Interviewer: The target is an aminoglycoside phosphotransferase family protein from Deinococcus.

Target sequence: MLEVGEHIGWDHGEAQVYAACWQGRPAVLKRHRQPHKFARELYGYRTWPAHLPQLLHSVPERLELVLERRPGECALLVSPTPDLYWAAGAALRVLHDAAPLAIPFDTGRHDLERLMNAFVPRAASWIDPAQVQRVEAMTRAALSGPFPAVVLRHGDYTARNWLWDGSRLTVIDVEHARPGPAVLDTAKLLNALPDPALAQAFQSGYGRGWTAEEHALLRAVRCFDALALAVWCAEHTDRAGYEQSTATLTGLLSSAVS

Starting minibinder: MDKLFKEVLEALYRILEDNGIEVPEEVLESIEGFLKDIAKQFPETGSPYVKKELIALVNYPIDVFVNDDDDDEDYYRDSYYDRR

Predicted complex (target, then binder):
């Protein structure tokens, strides 16, 4: 028996999220609007063996998932600590290692090419042309060589999508799951982390370093994400976000000189 | 080929036809192979919900092999809200 309660999700989200009770257990009902978004998330829940809420039930004809209600707060709302970021790295490693891709297809290369085509022309109004040229050259170089091995990516791996109860981390919102290189799950996160101790804890939890190919791709994508976010912020009149993103981009490009 | 996989393929062809999606033969074979591999991972059971899930999962390889990701701006918009 499913009892549905209050809406608890974001107003602008693709899916509607409700507090629920499933057979006497606290649960969450997530209702998608689009069949392909439901399919992405269902595939993630059926592929990944741990660190997600338990999938208690699904109603595919209504695009609905009934999920275990997990303890903790959104990690964006708690103080960041090395323990939290170690746990996030460890959880991501489990997701990446457990994702046996049925078909070797790399959406990451395709997605990056599409994003470049969308954002690079828009950058001319906002970003130093020399920086734009360097980001484009760096990214095309990474794309032209051997591409890192493919995993099932979370697709939006940031603190907003983690629940933290002080000792255990739960990963949520797996509706962006797509095949691609592991490092594509880390670029956005690393650009947002000013404290190197947190990045080190994350990498320690993940449990391996990156190969040379992974480092090269990660660096290119970090630079590109900083550029794209700066463009987005400028177009939406977010001066603080623009200044932070351009400073991140400049810092990343200065490190590449060595 | 078992009856479940046959129903999954029928759902694939119906979705492609109903949405006017034309794919090269190589892409279609890749989607069919993907669905075959997924079907092997599901329990062999007569459960109506297992079958309904597998049929709904047909939309995943279509999304992967045919559709581009349509949420690019949301990715950067969500970064903005993460700072608030």
């Amino acid at each position: 028996m499913l009892e549905v309660g209050e809406h608890i999700g974001w107003d602008h989200g693709e899916a509607q999220v409700y507090a629920a009770c499933w057979q006497g257990r606290p649960a969450v009902l997530k209702r998608h609007r689009q069949p392909h978004k439901f399919a992405r998330e269902l595939y993630g829940y059926r592929t990944w063996p741990a660190h997600l809420p338990q999938l208690l039930h699904s109603v595919p004809e209504r695009l609905e998932l009934v999920l275990e209600r997990r303890p903790g707060e959104c990690a964006l709302l708690v103080s960041p600590t090395p323990d939290l970021y170690w746990a996030a790295g460890a959880a991501l490693r489990v997701l990446h290692d457990a994702a046996p891709l049925a078909i070797p297809f790399d959406t990451g290369r395709h997605d990056l090419e599409r994003l470049m085509n969308a954002f690079v022309p828009r950058a001319a109004s906002w970003i130093d042309p020399a920086q734009v040229q360097r980001v484009e050259a760096m990214t095309r170089a990474a794309l032209s060589g051997p591409f890192p091995a493919v995993v099932l990516r979370h697709g939006d791996y940031t603190a907003r999508n983690w629940l933290w109860d002080g000792s255990r981390l739960t990963v949520i919102d797996v509706e962006h799951a797509r095949p691609g290189p592991a490092v594509l799950d880390t670029a956005k996160l690393l650009n947002a982390l000013p404290d190197p101790a947190l990045a080190q804890a994350f990498q320690s939890g993940y449990g391996r370093g990156w190969t040379a190919e992974e480092h090269a791709l990660l660096r290119a994508v970090r630079c590109f994400d900083a550029l794209a976010l700066a463009v987005w912020c400028a177009e939406h009149t977010d001066r603080a976000g623009y200044e932070q993103s351009t400073a991140t981009l400049t810092g990343l490009l200065s490190s590449a000189v060595s | 080929m078992d009856k479940l996989f046959k129903e999954v393929l029928e759902a694939l062809y119906r979705i492609l036809e109903d949405n006017g999606i034309e794919v090269p033969e190589e892409v279609l074979e890749s989607i069919e192979g993907f669905l075959k591999d997924i079907a092997k991972q599901f329990p062999e059971t007569g459960s109506p919900y297992v079958k309904k899930e597998l049929i709904a999962l047909v939309n995943y390889p279509i999304d992967v092999f045919v559709n581009d990701d349509d949420d690019d701006e949301d990715y950067y918009r969500d970064s903005y809200y993460d700072r608030r």

Designer: All structures and binding effects here are model predictions, not experimental findings.

Interviewer: The first mutant carries F34Y and D82A. The binder's F34 rests against target Y43 and A102, and D82 forms a salt bridge with target R160. How should it rank against the start?

Designer: Below it, by prediction. Y34 trades target A102 for L101, alanine cannot keep the salt bridge, and binder I38, K52 and A56 lose their packing. Either replacement could be responsible.

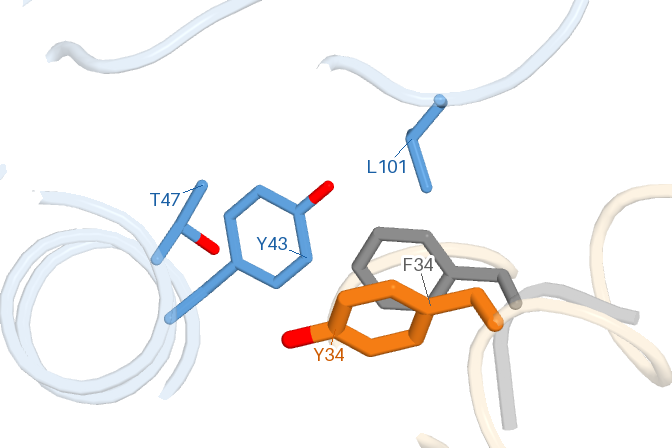
F34Y near target Y43 and L101, with the old side chain gray, the new one orange and target residues blue. Throughout, dashed lines are the polar contacts of just the one model drawn; the text goes by what most predictions agree on, which may be fewer bonds.

Interviewer: After F34L and A56R, where A56 touches target F38, does the binder hold on more or less avidly?

Designer: Far less avidly, the model suggests, with no reliable pose. Leucine may not substitute for the ring, or arginine may crowd a spot suited to alanine.

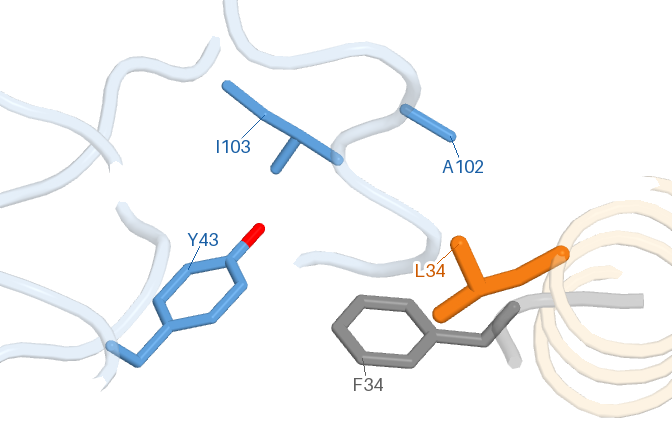
F34L near target Y43, A102 and I103.

Interviewer: E53 pairs with target R46 and hydrogen-bonds to S58, while L57 and Y60 lie against target A39 and Y43. Do E53R, L57I and Y60F weaken the interaction?

Designer: Yes, severely in the prediction, and the placement is uncertain. R53 would face another positive charge, and F60 lacks the hydroxyl that probably bonds to the target's A177 backbone.

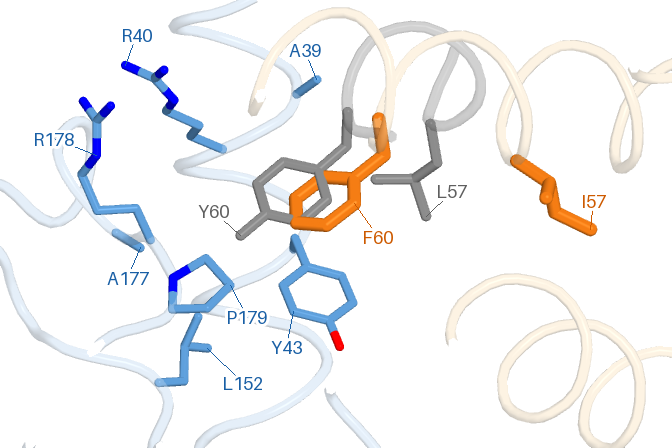
Y60F and L57I near target A39, R40, Y43 and A177.

Interviewer: D37 touches target A102, and R83 pairs with target D238. D37Y with R83Q: good idea or bad?

Designer: Bad; predicted binding drops sharply, leaving no trustworthy pose. Tyrosine may be too bulky there and glutamine gives up a charge pair, but I can't separate the effects.

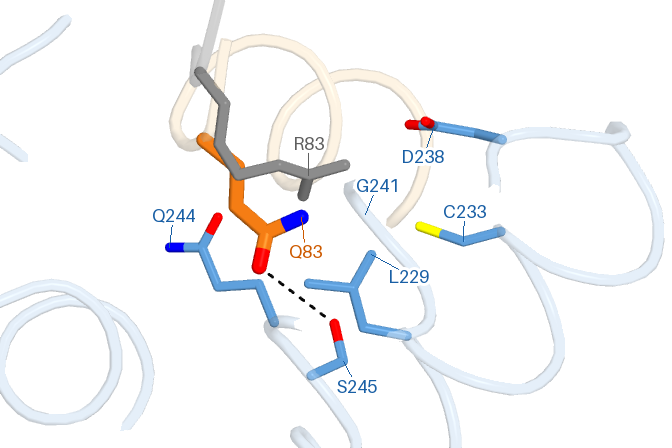
R83Q near target D238 and Q244.

Interviewer: Where does a mutant with L57M, N59H and D82K rank? L57 meets target A39, L42 and Y43, N59 meets P35, and D82 pairs with R160.

Designer: About level with the start in predicted binding, so it isn't kept. M57 retains target L42 and Y43, and H59 retains P35. K82 only grazes R160, and binder R83 loses its salt bridge, so those charge pairs look dispensable.

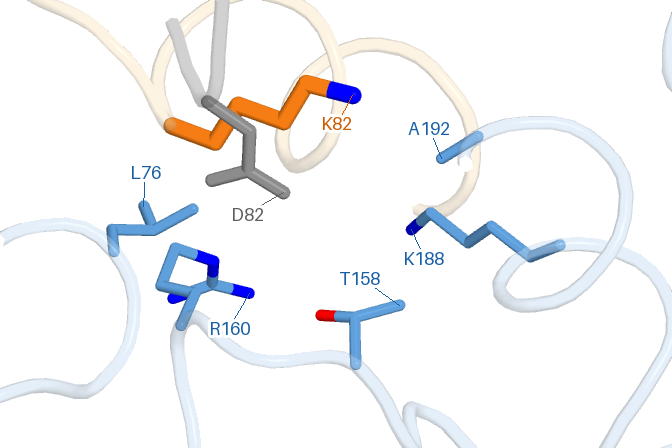
D82K near target L76 and R160.

Interviewer: D63 pairs with target R40 and R178, E73 with R122, and F34 sits on Y43. Is binding more or less avid after F34Q, D63M and E73D?

Designer: Much less, in the model, and the binder shifts. Q34 bonds to the target's A102 backbone, M63 lies against A39, R40 and Y43, and D73 bonds to W232. These apparently cannot make up for the lost salt bridges and aromatic packing.

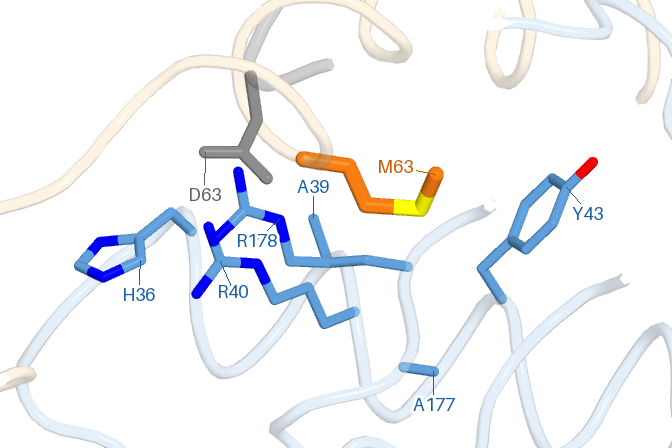
D63M near target A39, R40, Y43 and R178.

Interviewer: V64 and F65 both touch target F105, and D71 pairs with target K37. Do V64I, F65M and D71S loosen the complex?

Designer: Yes, they are predicted to weaken it. I64 and M65 keep their partners, but S71 has no lasting contact, and binder F34 leaves target A102. Losing the charge or the ring at 65 may contribute.

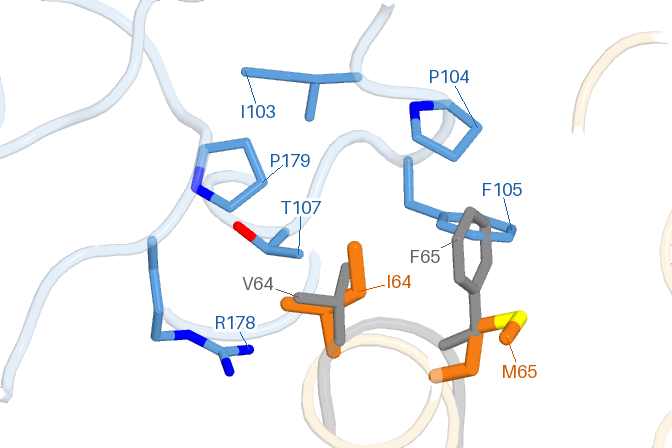
V64I and F65M near target F105 and P179.

Interviewer: Are D37S, I38L and E53L a good idea? The old residues meet target A102, Y43 and R46, respectively.

Designer: A bad one: computed binding falls steeply, and no pose is convincing. Leucine cannot reproduce E53's salt bridge or hydrogen bond, though the other replacements may share the blame.

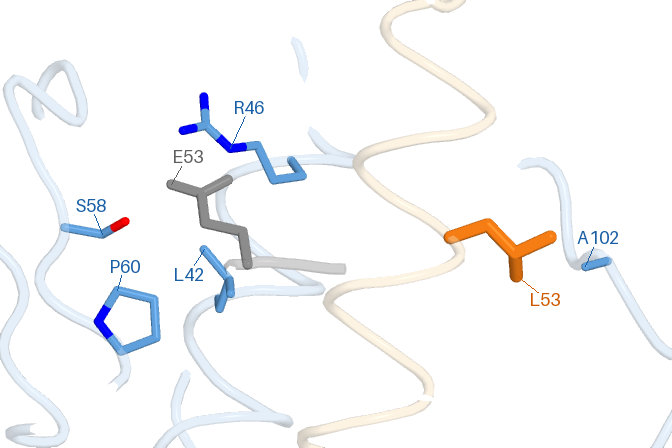
E53L laid onto the earlier pose, near target L42, R46 and S58.

Interviewer: Y49 touches target H57, and D71 pairs with K37. Y76 nestles among target F119, A228, L229 and W232, bonding to D225. How do Y49I, D71Q and Y76R rank?

Designer: Below the start, in a different predicted pose. I49 loses contact, Q71 moves to target R114 and A118, and R76 keeps only W232. That largely hydrophobic pocket probably suits a ring better than a charge.

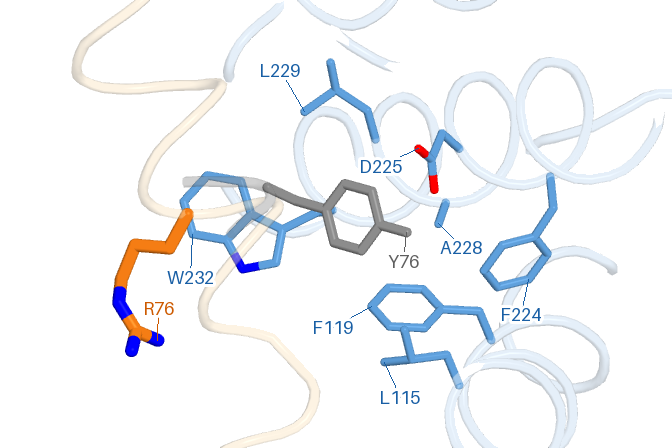
Y76R near target F119, D225, L229 and W232.

Interviewer: E53 and D63 pair with target arginines, and A56 touches target F38. More or less avid after E53D, A56G and D63F?

Designer: Far less, the prediction says, with no dependable pose. Aspartate may be too short at 53, glycine can destabilize the helix, and phenylalanine cannot form salt bridges.

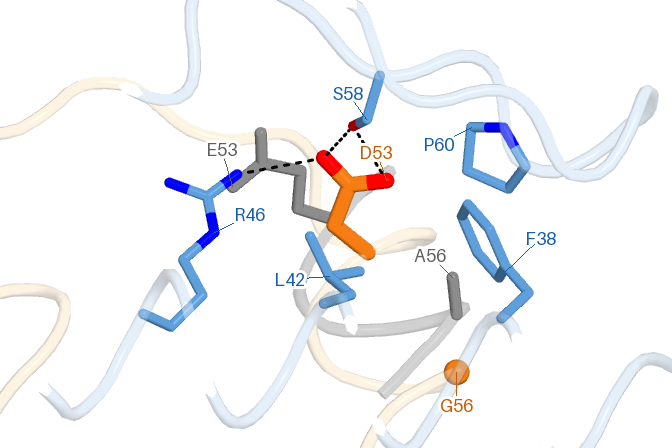
E53D and A56G near target F38, R46 and S58.

Interviewer: Do S30E, F34H and Y80Q weaken binding? S30 has no regular partner, F34 contacts target Y43 and A102, and Y80 contacts W232 and D238.

Designer: Yes, greatly, as modelled, and the pose is unresolved. Histidine may be too polar for F34's spot, although this mutant doesn't isolate it.

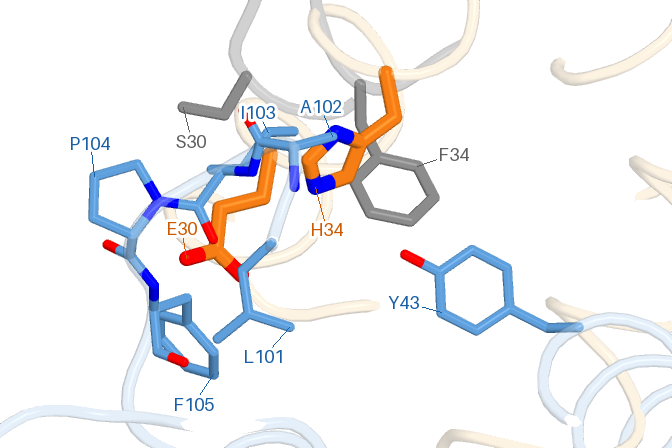
F34H and S30E laid onto the earlier pose, near target Y43 and A102.

Interviewer: N59 touches target P35. D78 pairs with target R160 but sits near the like-charged D156. N59S with D78Y: good or bad?

Designer: Bad, with a large predicted drop. S59 loses contact, while Y78 lies against target R160 and H176. Binder F34, I38 and Y49 also lose contacts, so relieving the repulsion apparently doesn't cover the costs.

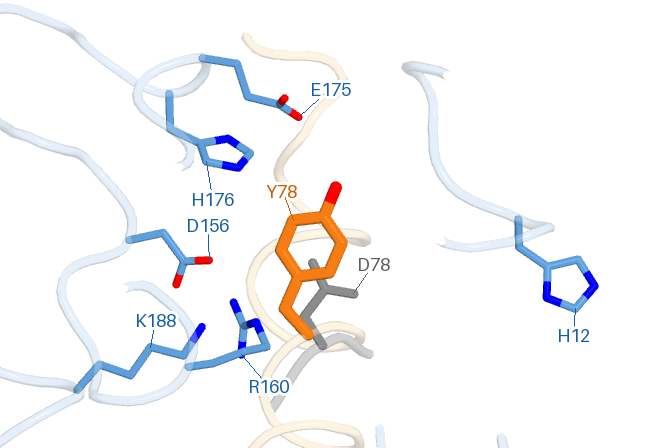
D78Y near target D156, R160 and H176.

Interviewer: F65 leans on target F105, and N67, in a loop, has no steady partner. Where do F65Y and N67L rank?

Designer: Above the start by prediction, making this the best design so far, and both carry forward. Y65 still meets target F105, L67 has no steady partner either, and binder V64 leaves F105. The contacts don't explain the gain.

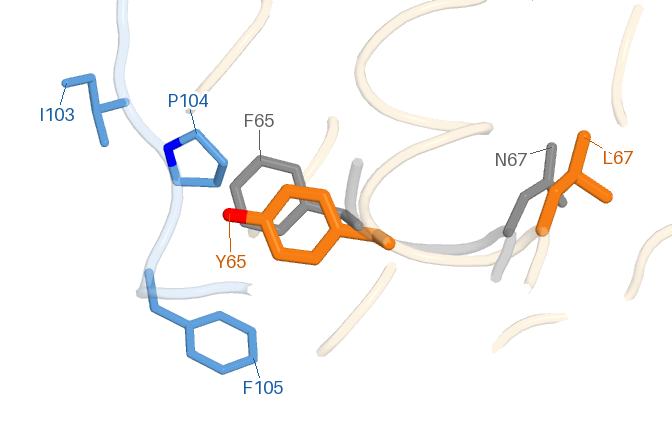
F65Y and N67L near target P104 and F105.

Interviewer: In that design, D37 touches target A102, Q41 touches L101, and L57 touches L42 and Y43. Is it more or less avid after D37A, Q41N and L57W?

Designer: Much less, the model indicates. A37 keeps target A102, N41 bonds to the L101 backbone, and W57 additionally reaches R46 and L101. Tryptophan may be too large there despite its wider reach.

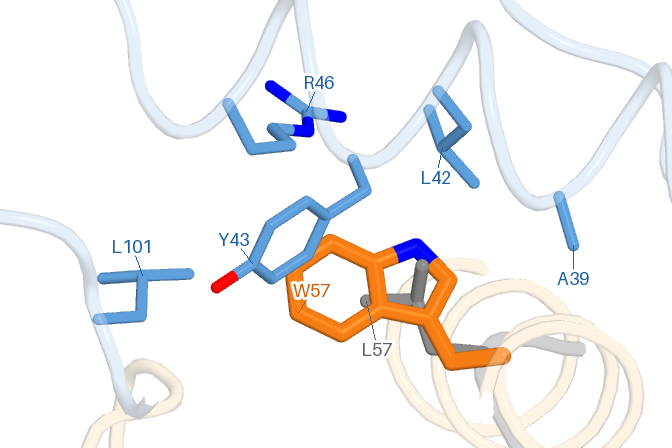
L57W near target L42, Y43, R46 and L101.

Interviewer: V64 now touches target T107 and P179, Y80 touches W232 and D238, and R83 pairs with D238. Do V64L, Y80E and R83G weaken the interaction?

Designer: No, it is predicted to tighten, and this becomes the best design so far. L64 meets target R178 and P179, E80 meets C233 and the like-charged D238, and G83 just brushes Q244. Binder R84 takes over the D238 salt bridge, and binder D70 pairs with target R40 and R114 as D71 releases R40. That rearrangement may help, but no single replacement earns the credit.

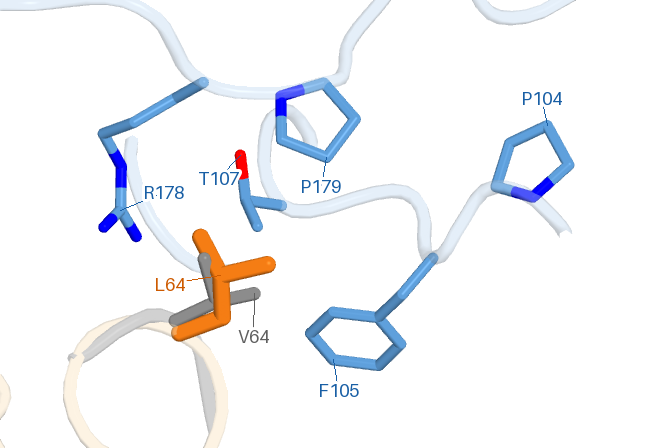
V64L near target T107, R178 and P179.

Interviewer: V27 has no steady contact, L57 sits on target L42 and Y43, and E73 pairs with R122. V27I, L57I and E73D: good or bad?

Designer: Bad; predicted binding falls far below the best design so far. I27 stays unengaged, I57 keeps its partners, and D73 keeps target R122 but nears the negative E235. Binder D70 loses target R114, and binder E80 loses its packing. That repulsion, or isoleucine's branching within a helix, could be responsible.

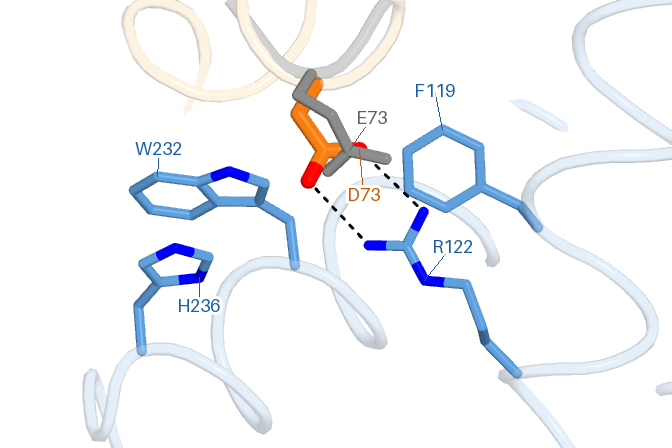
E73D near target R122 and W232.

Interviewer: Which design comes out best overall?

Designer: The one carrying V64L, F65Y, N67L, Y80E and R83G, with a confident modelled interface and better predicted binding than the start.

Its sequence: MDKLFKEVLEALYRILEDNGIEVPEEVLESIEGFLKDIAKQFPETGSPYVKKELIALVNYPIDLYVLDDDDDEDYYRDSEYDGR

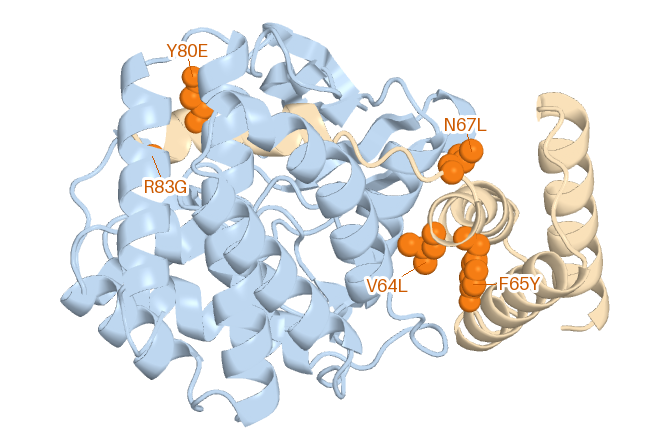
The final complex, with the target pale blue, the binder pale orange and changed side chains as orange spheres.

Interviewer: What does this target want from a binder?

Designer: The predictions favor hydrophobic packing around target Y43, from binder F34, I38, L57 and Y60, with a small A56 against target F38. They also favor binder Y76 in the pocket beside target W232, and tyrosine at 65 against target F105. Acidic side chains suit the target's arginines: binder E53 for R46, D63 for R40 and R178, D70 and D72 for R114, and E73 for R122. The binder's tail, from 80 to 83, looks more forgiving.

The predictions argue against replacing F34, E53 or D63, shortening E73, or putting isoleucine or tryptophan at 57, where methionine seems tolerated. Every mutant combines replacements, so these preferences remain inferences.